Tuning a nanobody against an RCK N-terminal domain-containing protein

The target is an RCK N-terminal domain-containing protein from Desulfobulbaceae bacterium A2, or possibly one domain of it: MEYSPMHLVFYAAADGEAARGYAKRLQTLPCCGAMIVLPGGCRLNTPRCLELRSGDIIILFAADRAELEGLLASSEIFEGFRVVCVLPDLAPETLHLAGSFNPRFITTVESSLTDLSAVLHKMQLSGRSPPCMSGTSTGEPTCR

The starting binder is a nanobody: EVQLVESGGGLVQAGGSLRLSCVASGIDFRGALLAWYRQPPGNERDWVATIAYESTGYADSVKGRFTVSRDNAKNTLYLQMNSLEPEDTATYYCWDFYNDIWGQGTLVTVSS

Modelled complex:
């Protein structure tokens, strides 16, 4: 039985220049070499989005609060995944919306990638599990 | 148990500076999203500043005067307050987003 690799997915609320630029920055990181970039708005409504597995890491990107609200309209499709949010700011209204995704990590569009890179690396290590296991893990080298 | 304990409040003259501290225990401090709020006398709590790793956000009323920072080795969140005005008089609280836990607050009084 072969160990299934974990997916790292970039999902933007809208397919715009901000999202594309941020995704390109992420793709320069070693931890993001196999990152799957999904176009915003319609990718998760296709059969291909049903191929994602429990415990996969989804990076949600919103360039503004309206885009974040748009992601909330489909928030149930992110259940069972480990969510990282890239937000336009850290204002209370933005954080309130983001809390609905129960995120493991929050950063902003303008933040450096240093901390996000470290968090993603750690999450990818802790998410390595035997086949047929839940994507949520704790303990030994897979501690959260 | 998760605890947040603020300190550093006191009486200061307008134009002065003060640094508040919030010591956290029982949390993954490096990964925490932490914020300062303040409650002026007779008013509701207002957001002041938020920090998550290197990301920060500030209320318009404090931009350029206040700086939020943290020391991961000491599990301590800071609020550096410069150019204080009487309107900054409030009880200041720290808040942990992920655990939804508040500190007990530290009183800052700015005299004119």
């Amino acid at each position: 039985m072969e160990y299934s690799p974990m997916h790292l997915v970039f999902y933007a609320a809208a397919d715009g220049e901000a999202a594309r630029g941020y995704a390109k920055r992420l793709q320069t990181l070693p931890c993001c070499g196999a990152m799957i970039v999904l176009p915003g708005g319609c990718r998760l409504n296709t059969p291909r989005c049903l191929e994602l597995r429990s415990g996969d890491i989804i990076i949600l990107f919103a360039a503004d609060r309206a885009e974040l609200e748009g992601l909330l309209a489909s928030s149930e499709i992110f259940e069972g995944f480990r969510v990282v949010c890239v937000l336009p700011d850290l204002a209370p209204e933005t954080l309130h919306l983001a809390g609905s995704f129960n995120p493991r990590f929050i950063t902003t569009v303008e933040s450096s990638l240093t901390d996000l890179s470290a968090v993603l690396h750690k999450m990818q290590l802790s998410g390595r599990s035997p086949p047929c296991m839940s994507g949520t893990s704790t303990g030994e080298p897979t501690c959260r | 148990e998760v605890q947040l304990v603020e300190s550093g409040g006191g009486l200061v003259q307008a134009g002065g500076s003060l640094r508040l501290s919030c010591v956290a225990s029982g949390i993954d401090f490096r990964g925490a999203l932490l914020a300062w709020y303040r409650q002026p006398p007779g008013n509701e709590r207002d957001w002041v500043a938020t920090i998550a790793y290197e990301s920060t956000g500030y209320a318009d009323s404090v931009k350029g005067r206040f700086t939020v920072s943290r020391d991961n080795a000491k599990n301590t969140l800071y609020l550096q307050m410069n150019s204080l005005e009487p309107e900054d008089t409030a009880t200041y609280y720290c808040w942990d987003f992920y655990n939804d836990i508040w500190g007990q607050g530290t009183l800052v009084t700015v005299s004119s």

Numbering runs sequentially along each chain, without an antibody scheme. The site centres on the target's strand residues Phe105 and Ile106, flanked by helices and loops. The binder's Leu33 (CDR1) and Phe97 (CDR3) cover target Leu95 and Ile106, while framework Trp47 rests on target Ala91 and Pro92. CDR2 reaches from target Leu90 to a polar stretch of Ser111, Ser112 and Asp115.

All structures and effects here come from comparing computed predictions of the interface, and none is measured.

Binding with Y98V is predicted to worsen sharply. The binder's Tyr98, in CDR3, lies against target Arg104 and hydrogen-bonds to the Ile106 backbone. Valine has neither the reach nor the hydroxyl, which may be why no reliable complex emerges.

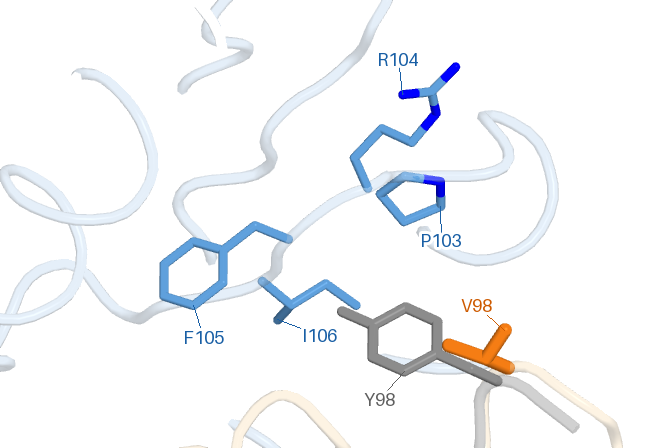
Y98V, with the old side chain gray, the new one orange and target Pro103, Arg104, Phe105 and Ile106 blue. Throughout, dashed lines are the polar contacts of just the one model drawn; the text follows the consensus of the predictions, so the two can differ.

The T50Y design falls far below the parent sequence in predicted binding. Thr50 in CDR2 sits against target Leu90, and with tyrosine there the binder cannot be placed with confidence. The space probably accommodates a small branched side chain better than a ring.

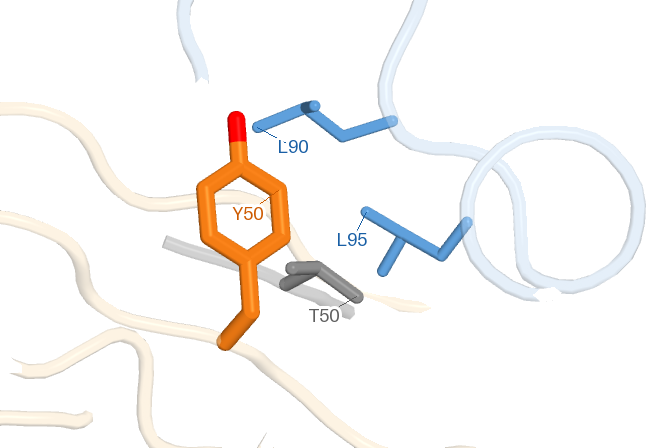
T50Y beside target Leu90 and Leu95.

As for T50W, the binder is expected to bind much worse. Threonine's contact with target Leu90 again gives way to an uncertain pose, consistent with limited room at position 50.

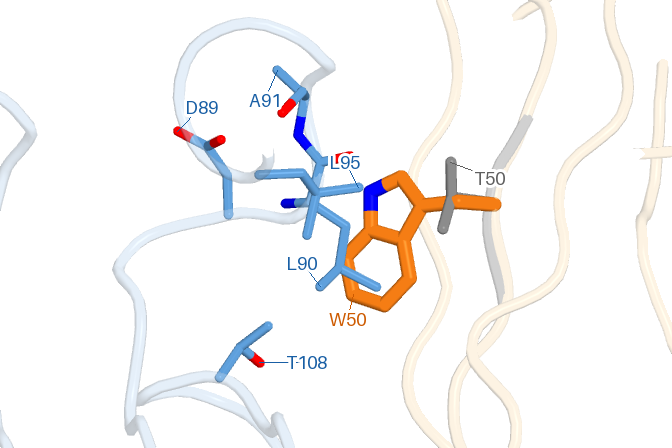
T50W laid onto the parent's pose, near target Leu90, Ala91 and Leu95.

The computed verdict on L33F with S55Y is much weaker binding. Leu33 covers target Leu95 and Ile106, and Ser55 in CDR2 hydrogen-bonds to target Ser111. With both enlarged, the binder finds no dependable position, and either ring could be responsible.

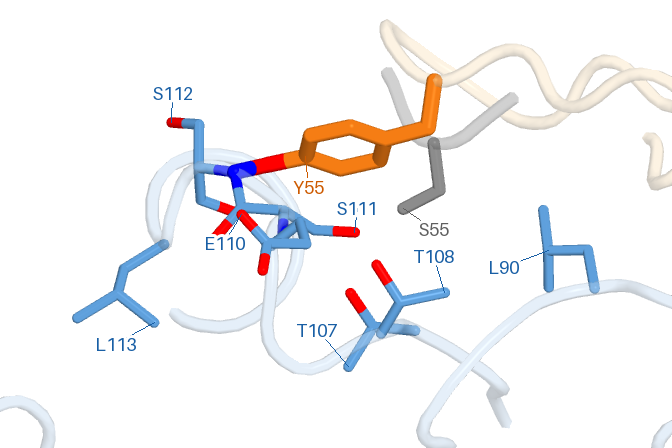
S55Y near target Thr108, Ser111 and Ser112.

Modelled binding with G57M drops steeply. Gly57 in CDR2 only grazes target Leu90, and methionine leaves the docking uncertain. A long side chain may crowd the target, or the backbone may need glycine's flexibility.

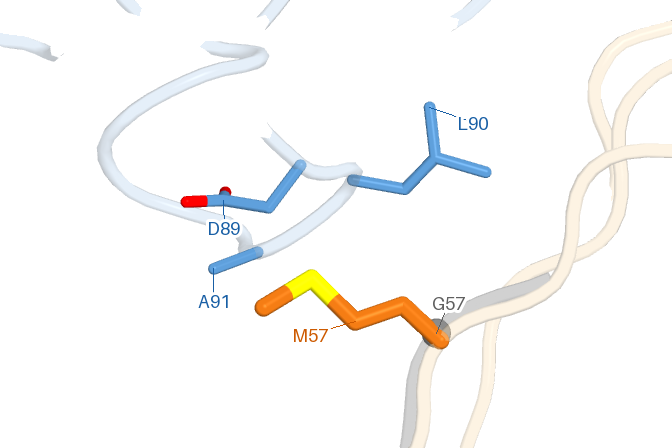
G57M laid onto the parent's pose, beside target Asp89, Leu90 and Ala91.

Against the parent sequence, S55P underperforms in the prediction. Proline removes the hydroxyl that can bond to target Ser111 and also constrains the backbone. Either could matter, but there is no trustworthy pose to inspect.

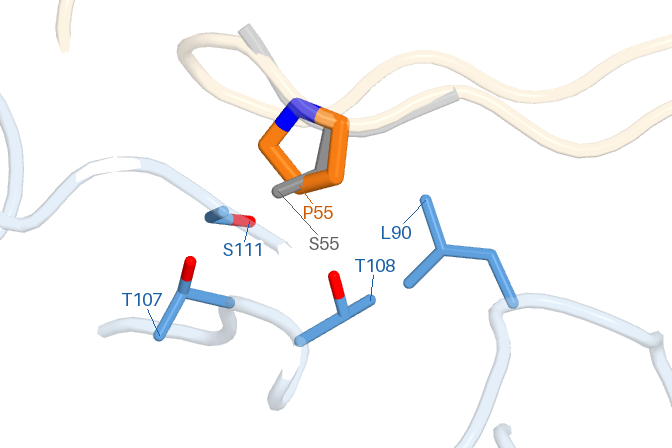
S55P near target Leu90, Thr108 and Ser111.

With Y53D and F97V, the binder ends up with weaker predicted binding. Tyr53 in CDR2 lies on target Phe105, Asp115 and Val119, and Phe97 on Leu95, Gly99 and Ile106. The new arrangement is unresolved. Repulsion from target Asp115 and lost hydrophobic coverage are both plausible causes.

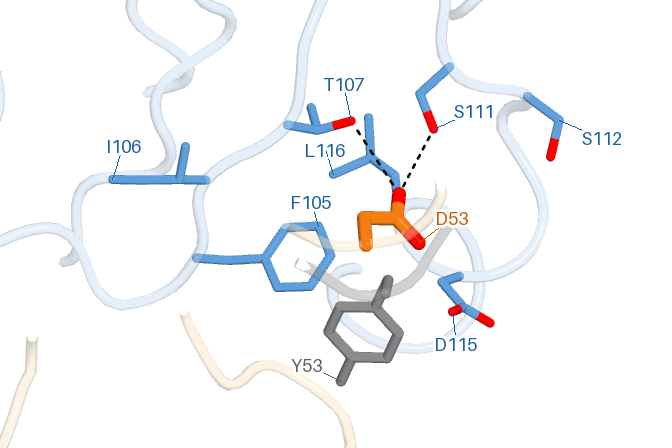
Y53D near target Phe105, Ser112 and Asp115.

The verdict on A52V with Y98F is greatly improved predicted binding, and this design becomes the parent sequence. Ala52 in CDR2 only brushes target Leu90 and Ile106, whereas valine packs against Leu90. Phe98 gives up tyrosine's hydrogen bond but spreads over target Pro103, Arg104, Phe105 and Ile106. Better nonpolar packing seems to outweigh that loss and the loss of binder Glu54's bond to target Ser112, though neither change can be credited alone.

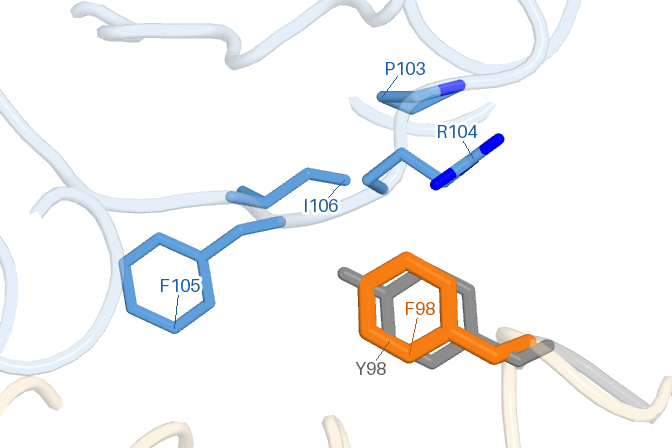
Y98F against target Pro103, Arg104, Phe105 and Ile106.

Binding with Y53R worsens in the model. Arginine keeps tyrosine's contacts with target Phe105 and Asp115 and adds a salt bridge to Asp115, but loses Val119. The charge pair apparently does not repay the cost of confining a long, charged side chain here.

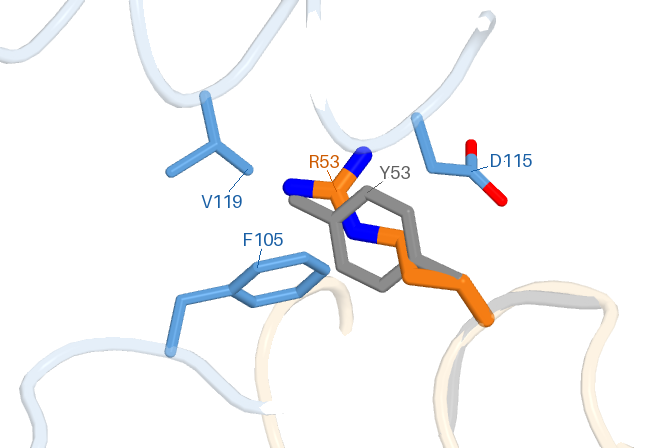
Y53R, with the old binder laid onto the new pose, beside target Phe105, Asp115 and Val119.

V52W is predicted to trail the parent sequence by a wide margin. Valine fits against target Leu90, while tryptophan yields no convincing complex, probably because its double ring overfills the space.

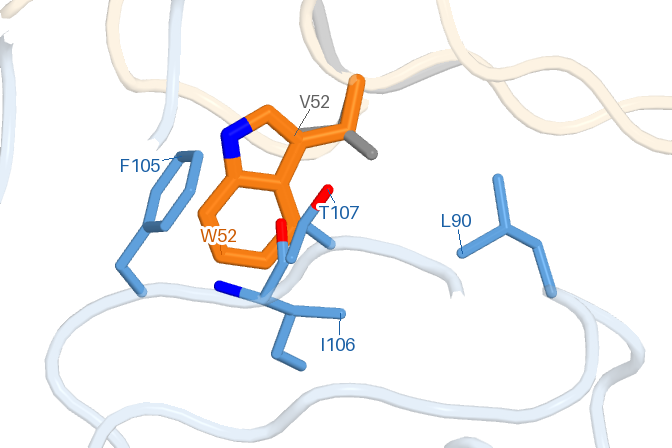
V52W laid onto the parent's pose, near target Leu90, Phe105 and Ile106.

As for Y53G, the binder is predicted to bind better, and the change is carried forward. Tyrosine's packing on target Phe105, Asp115 and Val119 shrinks to a faint touch on Asp115. In exchange, binder Val52 reaches target Ile106 and binder Glu54 regains its bond to Ser112. Removing the side chain may let CDR2 settle more closely, so a residue with many contacts can still hinder its neighbours.

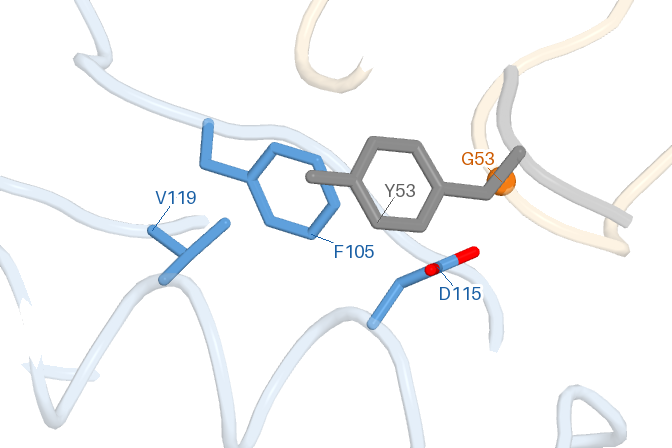
Y53G beside target Phe105, Asp115 and Val119.

For T50F with E54S, the computed verdict is far poorer binding. Thr50 meets target Leu90, while Glu54 bonds to target Ser112 and, through a backbone hydrogen bond, Asp115. The design has no well-defined pose. The earlier rings at position 50 make phenylalanine the suspect, but the effect of E54S cannot be separated.

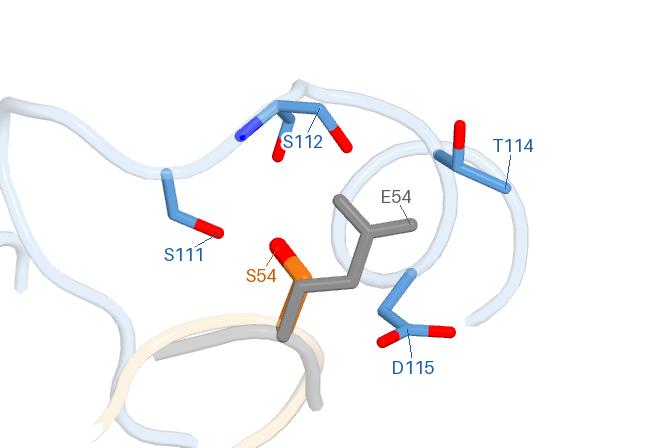
E54S laid onto the parent's pose, near target Ser112, Thr114 and Asp115.

Predicted binding with G53F and S55D worsens greatly. Phe53 restores ring contacts with target Phe105, Asp115 and Val119, and Asp55 keeps the bonds that serine now makes to target Thr108 and Ser111. However, binder Val52 loses target Phe105 and Ile106, and binder Glu54 loses its backbone bond to Asp115. The ring may displace the loop, or the carboxylate may be costly to bury.

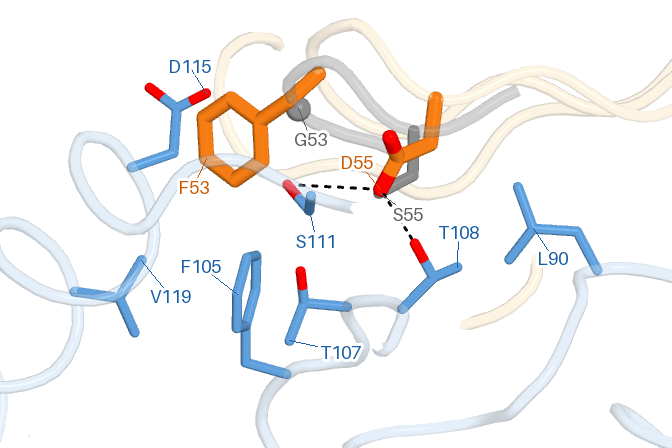
G53F and S55D among target Phe105, Thr108, Ser111, Asp115 and Val119.

The design with S55Y and F98T heavily underperforms the parent sequence in the model. It replaces the small serine bonded to target Thr108 and Ser111 and removes the ring covering target Pro103 through Ile106. No credible pose remains, as with earlier designs containing S55Y or a short residue at 98.

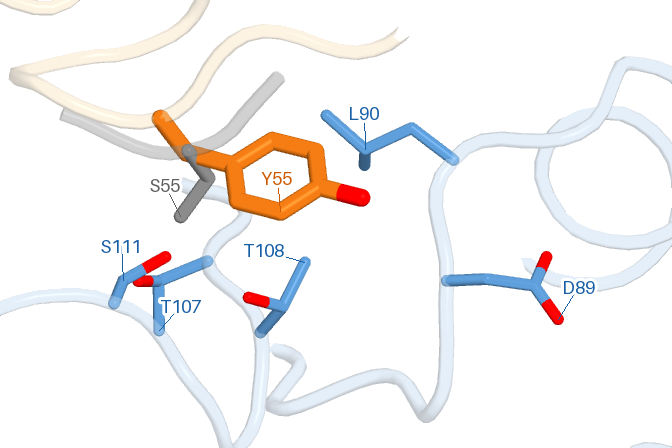
S55Y near target Leu90, Thr108 and Ser111.

With G31F, the binder ends up binding better in the prediction, giving a new parent sequence. Gly31 in CDR1 scarcely reaches target Phe105, but phenylalanine lies across Phe105, Asp115, Ala118 and Val119, much of the surface Tyr53 once covered. Binder Val52 loses target Phe105 and Ile106, and binder Glu54 its backbone bond to Asp115. Those losses also accompany G53F with S55D, so they alone cannot explain that result. The patch seems better approached from CDR1.

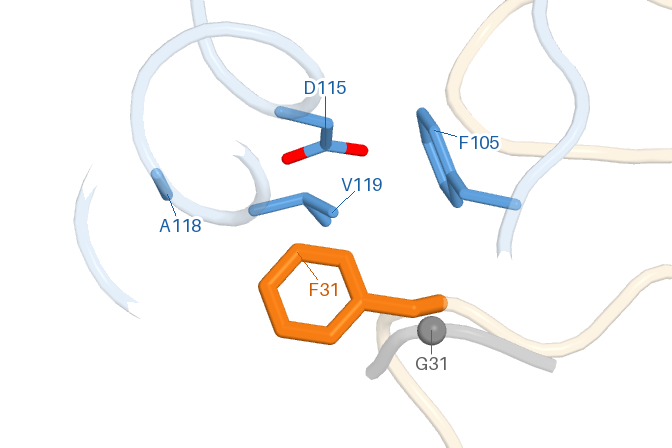
G31F against target Phe105, Asp115, Ala118 and Val119.

The modelled verdict on F31L is weaker binding. Leucine retains target Phe105, Asp115 and Val119 but misses Ala118, and binder Asp28 loses its salt bridge to target Lys122. The broader aromatic ring probably fills this surface better.

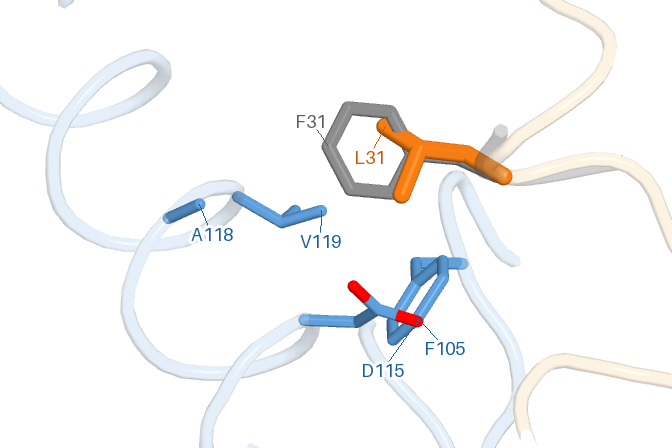
F31L beside target Phe105, Asp115, Ala118 and Val119.

Binding with I51V is predicted to hold about level, and the parent sequence stays unchanged. Either side chain at this CDR2 position only skims target Leu90, so the interface presumably has little to gain or lose.

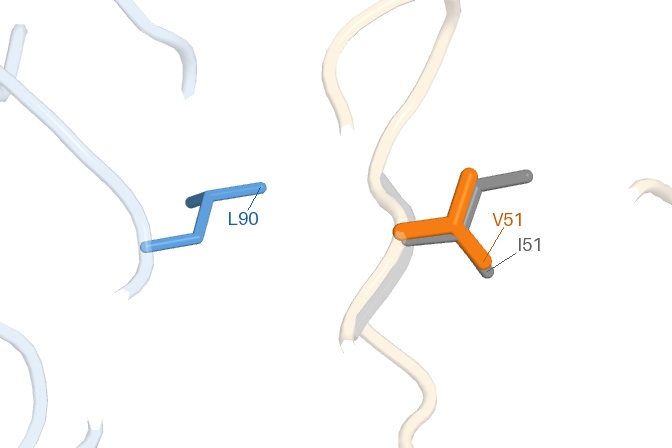
I51V beside target Leu90.

The best design carries G31F, A52V, Y53G and Y98F, and has a confidently modelled interface and far better predicted binding than the start: EVQLVESGGGLVQAGGSLRLSCVASGIDFRFALLAWYRQPPGNERDWVATIVGESTGYADSVKGRFTVSRDNAKNTLYLQMNSLEPEDTATYYCWDFFNDIWGQGTLVTVSS

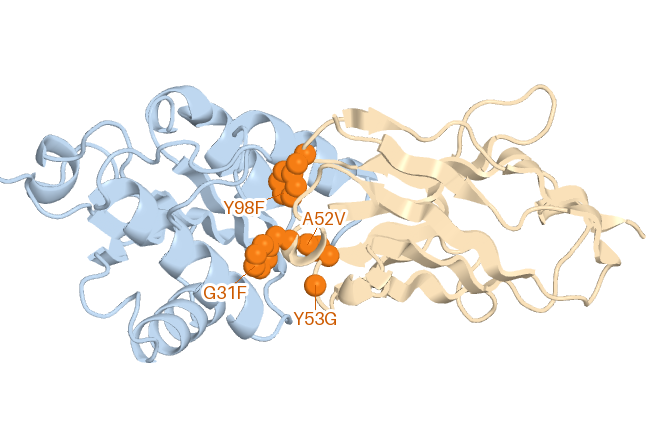
The final complex, with the target pale blue, the binder pale orange and side chains that differ from the start as orange spheres.

The predictions favor hydrophobic coverage of the target's Phe105 and Ile106 strand and its surroundings. On the binder, that means phenylalanine at 31 spanning target Phe105 and the helix bearing Ala118 and Val119, and phenylalanine at 98 along target Pro103 to Ile106. Binder Leu33 and Phe97 stay over target Leu95 and Ile106, and Trp47 over Ala91 and Pro92. Binder Asp28 and Arg30 add salt bridges to target Lys122 and Asp115, respectively. These last five positions are never varied alone, so their roles rest mainly on the modelled contacts.

In CDR2, the predictions favor mostly compact residues: threonine at 50 and valine at 52 against target Leu90, glycine at 53 and 57, and serine at 55 bonding to target Thr108 and Ser111, with Glu54 reaching target Ser112. They argue against aromatic rings at 50, tryptophan at 52, arginine at 53, proline at 55, methionine at 57, and smaller aliphatic replacements for the rings at 31 and 98.